The target is TEN1 from Sordariomycetes, a telomere-capping protein, or possibly one domain of it. The site is a patch of β-strands bordered by loops, short helical stretches and the N-terminal segment. The binder is a helical miniprotein of 93 residues.

Target sequence: MSRGPLPTQLCLLSDLLSKSPGAKVRFLGCVTSYSTVSAVLTLKHDFPQGSNVTALVDVSLLLETLKSAETSIGEWVNVIGYVTPAPSGTRTRGTSRNPQNVAIQALLLYSAGPLNVQRYETNFGAD

Starting binder: LKFKNLSEEDKKRALKIQKSLLDFASKYNYYISSKNKDKVLDFLTNMKKEIKKIIDKFNDIEEIDDEDYEIYERLDALLSIVVDYEDYIQQIQ

A model of the two together, with the target as the first chain:
Amino acid sequence: MSRGPLPTQLCLLSDLLSKSPGAKVRFLGCVTSYSTVSAVLTLKHDFPQGSNVTALVDVSLLLETLKSAETSIGEWVNVIGYVTPAPSGTRTRGTSRNPQNVAIQALLLYSAGPLNVQRYETNFGAD
Amino acid sequence: LKFKNLSEEDKKRALKIQKSLLDFASKYNYYISSKNKDKVLDFLTNMKKEIKKIIDKFNDIEEIDDEDYEIYERLDALLSIVVDYEDYIQQIQ
């Protein structure tokens, strides 16, 4: 399959670590920071509670369509994108806890709107 | 007929579809009920047809450059949104 699209895997943000680079994923996350210099959006979703996974979402391909509300801290957004290899030599401030960062190349990003986050989590509750 | 690249008109159409569908996904989620599900299904069916028309043109392209491949990947991702909403709506009584 040299040119066919990968099937999109719906998953929790906390499950992104289990995905191989190149996997196409769809997940929900809450914006915790945005760097306009690197075009990286930082997303978290603390579910299951105590999850310490951060999605580092490269939005460089989306800059022409990205809305300011989608980069606001506290906003919930859906991401469809690829899991990418972490950049070599990227250092995080979380070395004391070995932060579980996952790099994502975003294809699409859109606001979750009036999503009930608890209902979303219930759909994964048998995990 | 084979094309060397996706046409500029098709690229513009893909962006318009993306905007329409993402606006729908961001706002219409809380409006879907038994009262409006037929209207929503009609919208989704139309979006699916428009997406597939462009995706089908990739069968006619001999070599896909990185820009065209990204458009193809985005259209496939948009199609996955349509399918997910269709499945959700089938569960509404």

All structures and binding changes here come from computation, and none has been measured at the bench.

At the start, binder helices 1 and 3 cover the target's hydrophobic I80, L108 and Y110. Around them, binder D23, D76 and D84 form salt bridges with target K67, K24 and R26, respectively. Each trial is compared with the reference, the best design so far, and every replacement is in the binder.

Trial 1. The D84→E variant is predicted to bind about as tightly as the reference. D84, in helix 3, rests against target R26 and pairs with its charge, while the longer glutamate only grazes it. Binder Y72 gains contact with target G4. The salt bridge seems dispensable, and D84 stays.

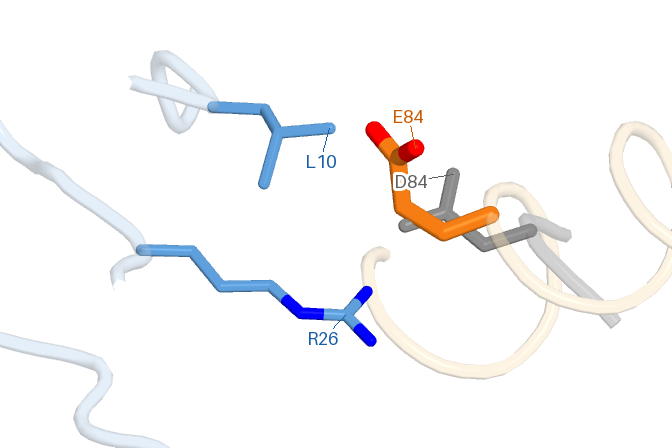
D84→E beside target L10 and R26, with the old side chain in gray, the new in orange and target residues in blue, as in all close-ups. Throughout, dashed lines are the polar contacts of just the one model drawn; some don't hold up in repeat predictions, and the text doesn't count them.

Trial 2. D84→G weakens predicted binding. The model cannot place this binder with confidence, so its contacts are unknown. Since glutamate gives up the R26 salt bridge harmlessly, the cost may lie in putting flexible glycine into a helix.

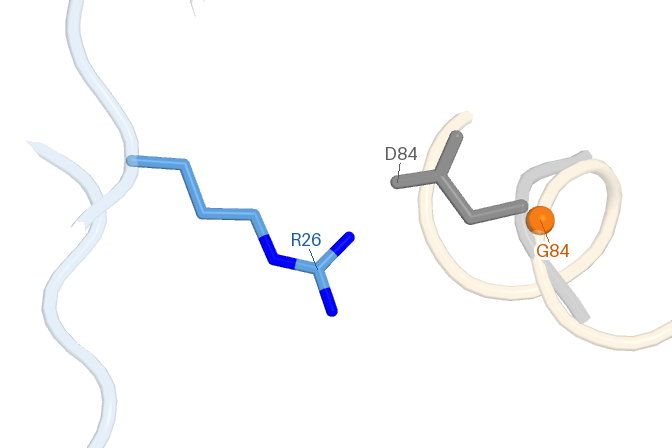
D84→G beside target R26.

Trial 3. With R74→Q, the target is expected to be held more weakly. R74, in helix 3, hydrogen-bonds to the backbone of target L61 and L107 and lies against L108. The variant has no reliable placement, but shorter, neutral glutamine probably cannot span those backbone groups.

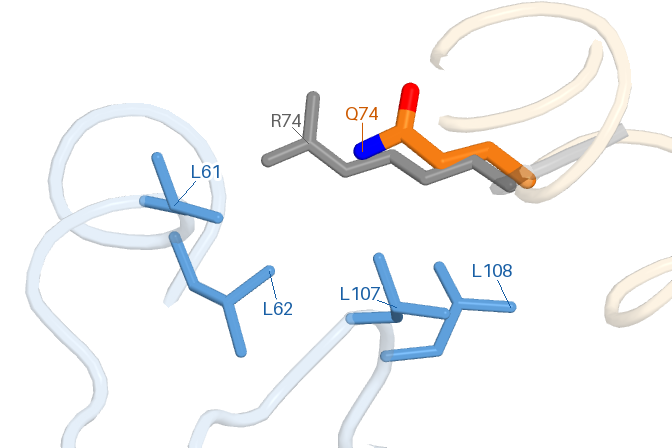
R74→Q with target L61, L62, L107 and L108.

Trial 4. L15→N makes the modelled binder stick less tightly. L15, in helix 1, has no consistent target contact, and the variant's position is uncertain, so contacts do not explain the loss. Leucine may support the binder's own fold, which polar, helix-disfavoring asparagine would do poorly.

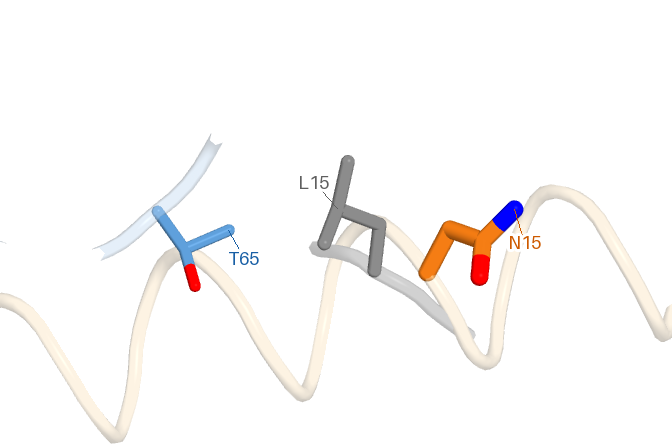
L15→N near target T65.

Trial 5. In this model, N29→G leaves the binder better at binding. N29, in the loop after helix 1, brushes target L115, whereas glycine lightly meets A112 and P114. Binder S26 gains a backbone-to-backbone hydrogen bond with target G113, and binder Y72 reaches G4. Removing the side chain plausibly lets the two backbones draw closer. This becomes the reference.

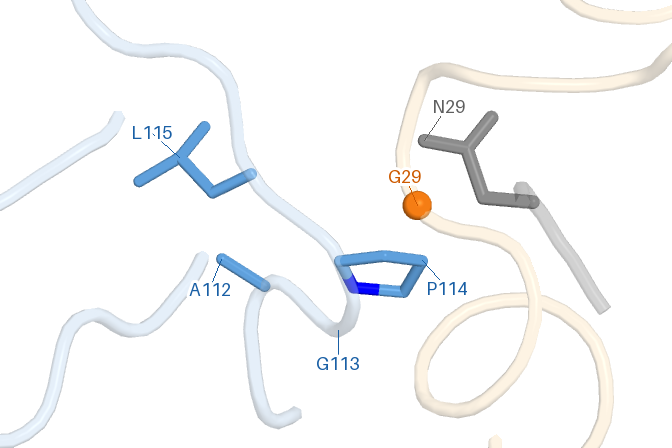
N29→G with target A112, G113, P114 and L115.

Trial 6. The Q18→E/Y31→F/A77→V variant is predicted to bind less tightly than the reference. In helix 1, position 18 loses most of its contact with target L108. Loop position 31 shifts from target N116 to P114. In helix 3, valine keeps alanine's contacts with I80 and L108 and adds K24, while binder R74 loses its bond to the L61 backbone. Crowding by valine is possible, but no single replacement can be blamed, and none is kept.

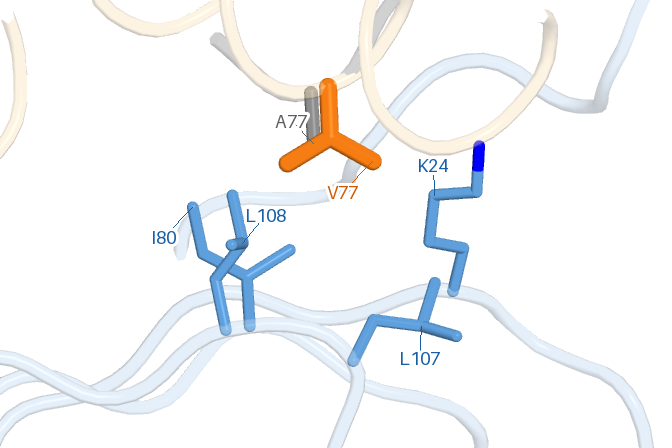
A77→V with target K24, I80, L107 and L108.

Trial 7. E73→M lowers computed binding. E73, in helix 3, touches target P5, Y82 and L107 and hydrogen-bonds to Y82. Methionine keeps only nonpolar contact with Y82 and L107. Binder Y30 and Y31 gain contacts with target L115 and P114, but the S26–G113 and R74–L107 bonds and the Y72–G4 contact disappear. The position seems to need a polar partner for Y82.

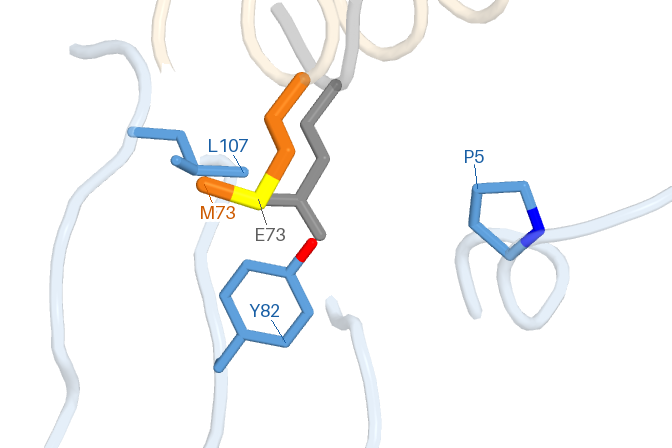
E73→M with target P5, Y82 and L107.

Trial 8. With Y31→E, the target should be held more tightly, by the model's estimate. The tyrosine leans on target N116; glutamate instead lies against P114 and forms a salt bridge with R119. An acid likely suits this loop position because a positive charge is within reach. E31 joins G29 in the reference.

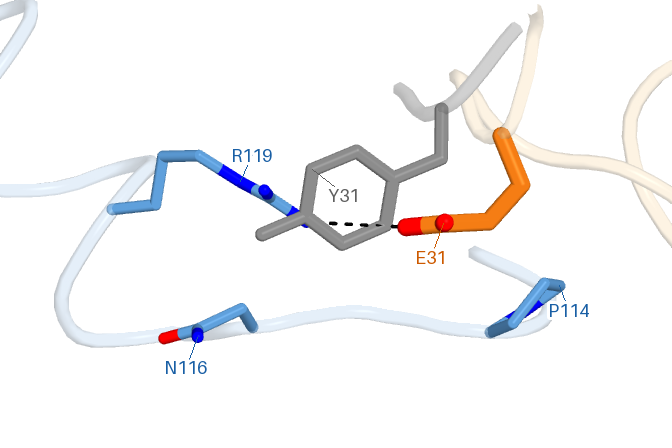
Y31→E with target P114, N116 and R119.

Trial 9. Y72→M makes the binder stick far less tightly in the prediction. The tyrosine ring, in helix 3, covers target G4 and P5, while methionine hardly reaches P5. Binder E73 also loses its packing against target Y82. Glycine and proline offer a shallow surface that probably suits a flat ring better than a flexible chain.

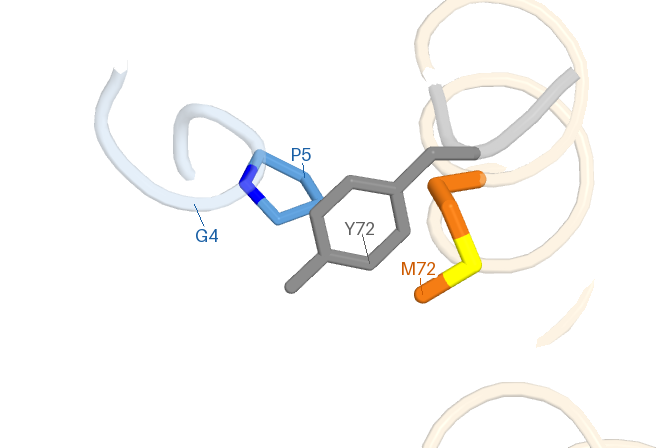
Y72→M with target G4 and P5.

Trial 10. As modelled, L22→A leaves the binder much worse at binding. L22, in helix 1, sits against target Y110. With alanine the binder docks differently, and position 22 only skims L62, T65, L107 and L108. Hydrophobic bulk here appears to hold the helix in register.

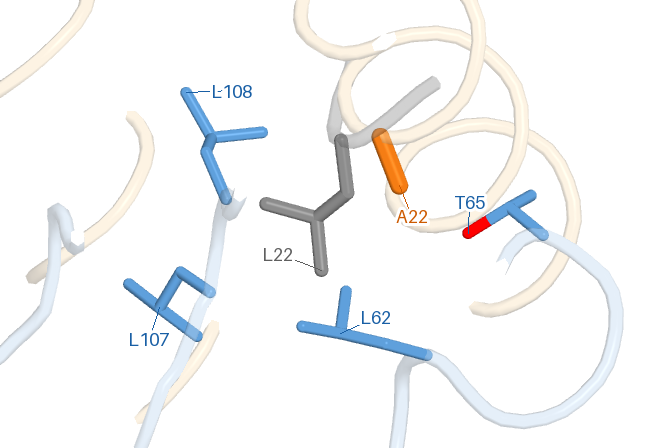
L22→A with target L62, T65, L107 and L108, the old binder overlaid on the new pose.

Trial 11. The E73→D variant is predicted to bind more tightly than the reference. Aspartate retains the contacts with target P5, Y82 and L107, including the Y82 hydrogen bond, and adds a salt bridge with K24. Binder Y69 also settles against P5. The shorter acid apparently puts its charge where it can serve both polar partners. D73 is carried forward.

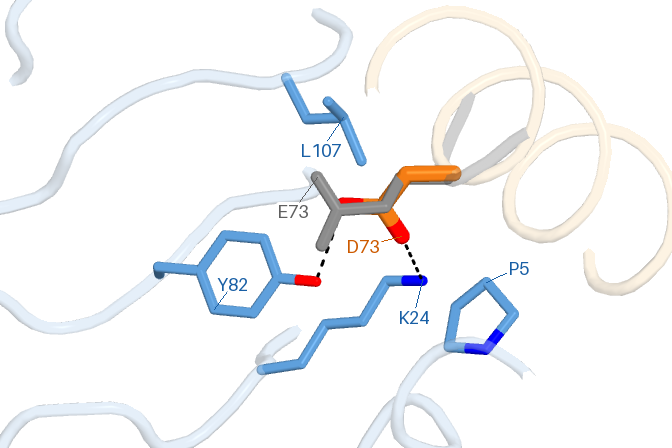
E73→D with target P5, K24, Y82 and L107.

Trial 12. L22→F leaves predicted binding essentially as it is. Phenylalanine extends leucine's contact with target Y110 to L108 and L109, and binder D84 gains packing against R26, but binder S26 loses its bond to the S111 backbone. Gains and losses may cancel. Either large hydrophobic residue seems to serve, and L22 stays.

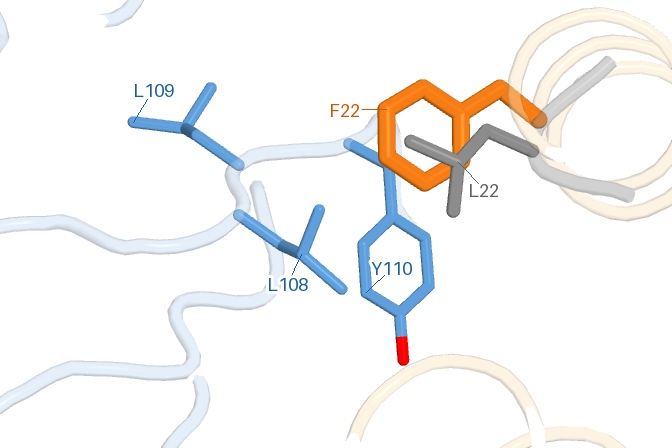
L22→F with target L108, L109 and Y110.

Trial 13. With D73→E/D76→S/A77→D, the expected hold on the target is far weaker. The binder shifts to another pose. Positions 73 and 76 both leave target K24 and P5: E73 hydrogen-bonds to N123, and S76 to R26 and Y110. D77 pairs with R26, abandoning alanine's place on I80 and L108. Losing the acid pair and bringing charge to a hydrophobic patch could both contribute; this trial cannot separate them.

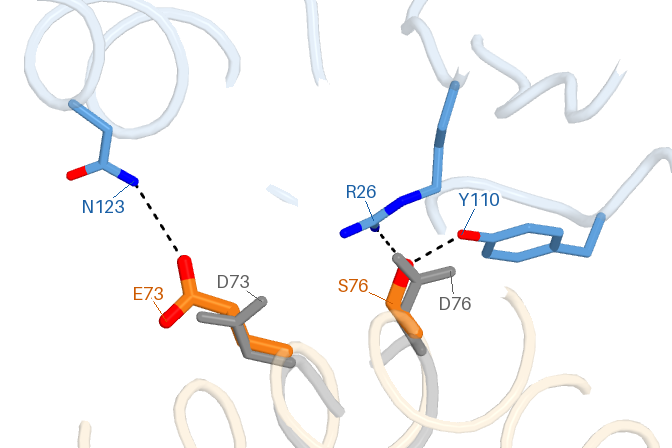
D73→E and D76→S with target R26, Y110 and N123, the old binder overlaid on the new pose.

Trial 14. Q18→R/D42→K/Y72→W makes the modelled binder stick more tightly. R18 keeps glutamine's contact with target L108 and adds a hydrogen bond to T65. Position 42, in helix 2, has no steady contact before or after. The larger ring of W72 extends coverage from G4 and P5 to R3, and the backbone of binder F58 gains a hydrogen bond to R3. Longer reach at 18 and broader coverage at 72 are both plausible causes, though neither is isolated. All three enter the reference.

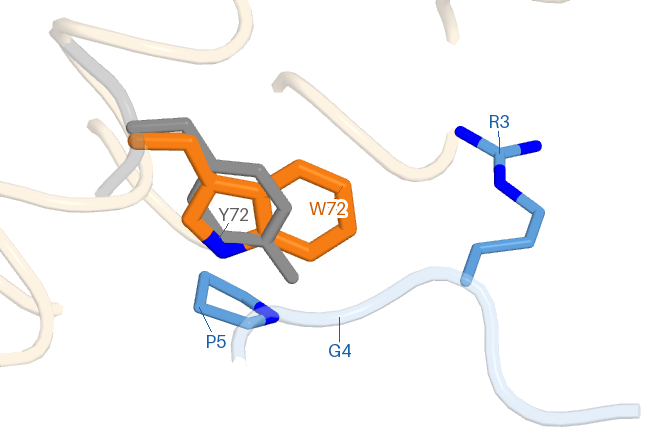
Y72→W with target R3, G4 and P5.

Trial 15. In this model, D76→S leaves the binder far worse at binding. D76, in helix 3, touches target P5 and pairs with K24. Serine instead contacts and hydrogen-bonds to Y110 in a changed pose. This replacement alone is enough to displace the binder, as happened in trial 13, suggesting that the K24 salt bridge helps set its orientation.

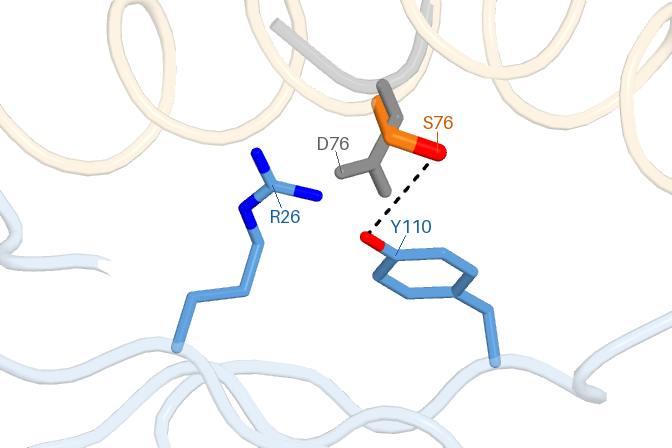
D76→S with target R26 and Y110, the old binder overlaid on the new pose.

Trial 16. The F58→L/N59→K/Y69→F variant is predicted to bind about as tightly as the reference. In helix 2, position 58 loses its backbone bond to target R3, and position 59 remains without steady contact. In helix 3, F69 adds G4 to tyrosine's contact with P5. Binder I61 and W72 also let go of R3, so those contacts may count for little or be offset by the gain. The reference is unchanged.

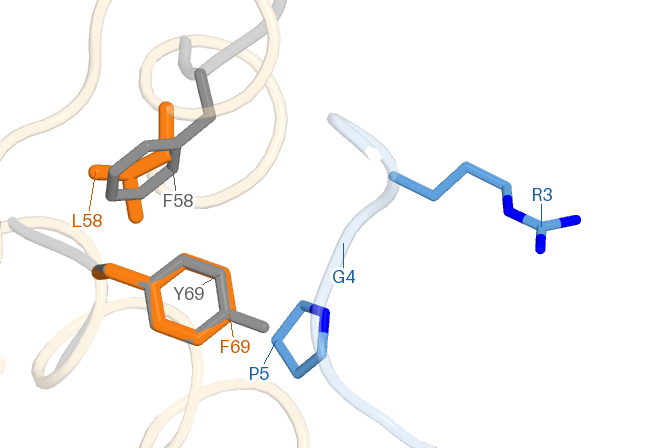
Y69→F and F58→L with target R3, G4 and P5.

Trial 17. G29→Y sharply weakens computed binding. Tyrosine presses against target A112, G113 and P114, where glycine makes only faint contact, but binder E31 loses its seat on P114. Together with the asparagine result, this suggests that a side chain here obstructs the loop's approach, even when it adds contacts. G29 stays.

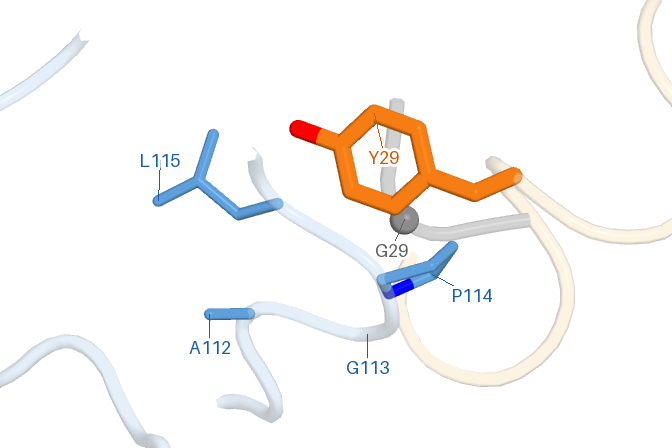
G29→Y with target A112, G113, P114 and L115, the old binder overlaid on the new pose.

The best design is the trial 14 variant, carrying Q18→R/N29→G/Y31→E/D42→K/Y72→W/E73→D. Its interface is modelled with confidence, and it is predicted to bind far better than the starting binder.

Final binder: LKFKNLSEEDKKRALKIRKSLLDFASKYGYEISSKNKDKVLKFLTNMKKEIKKIIDKFNDIEEIDDEDYEIWDRLDALLSIVVDYEDYIQQIQ

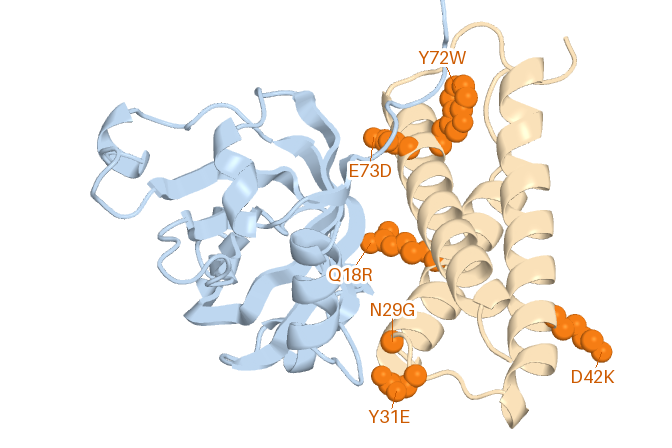
The final complex, with the target in pale blue, the binder in pale orange and side chains that differ from the start as orange spheres.

For this target, the predictions favor a hydrophobic center with precisely placed charges around it. Binder position 22 needs leucine or phenylalanine against target Y110. Binder A25, A77, L78 and I81 complete the cover over I80, L108 and Y110, though none is tested alone. On helix 3, the predictions favor aspartates at 73 and 76 facing target K24, arginine at 74 reaching the L107 backbone, and an aromatic ring at 72 over G4 and P5. In the loop, they favor glycine at 29 and glutamate at 31 beside target R119. R18 and W72 are supported only as part of a joint change with K42.

The predictions disfavor bulk at 29, alanine at 22, methionine at 72 or 73, glutamine at 74 and serine at 76. They also argue against helix-weakening residues such as N15 and G84, even where the original side chain makes no contact or a dispensable one.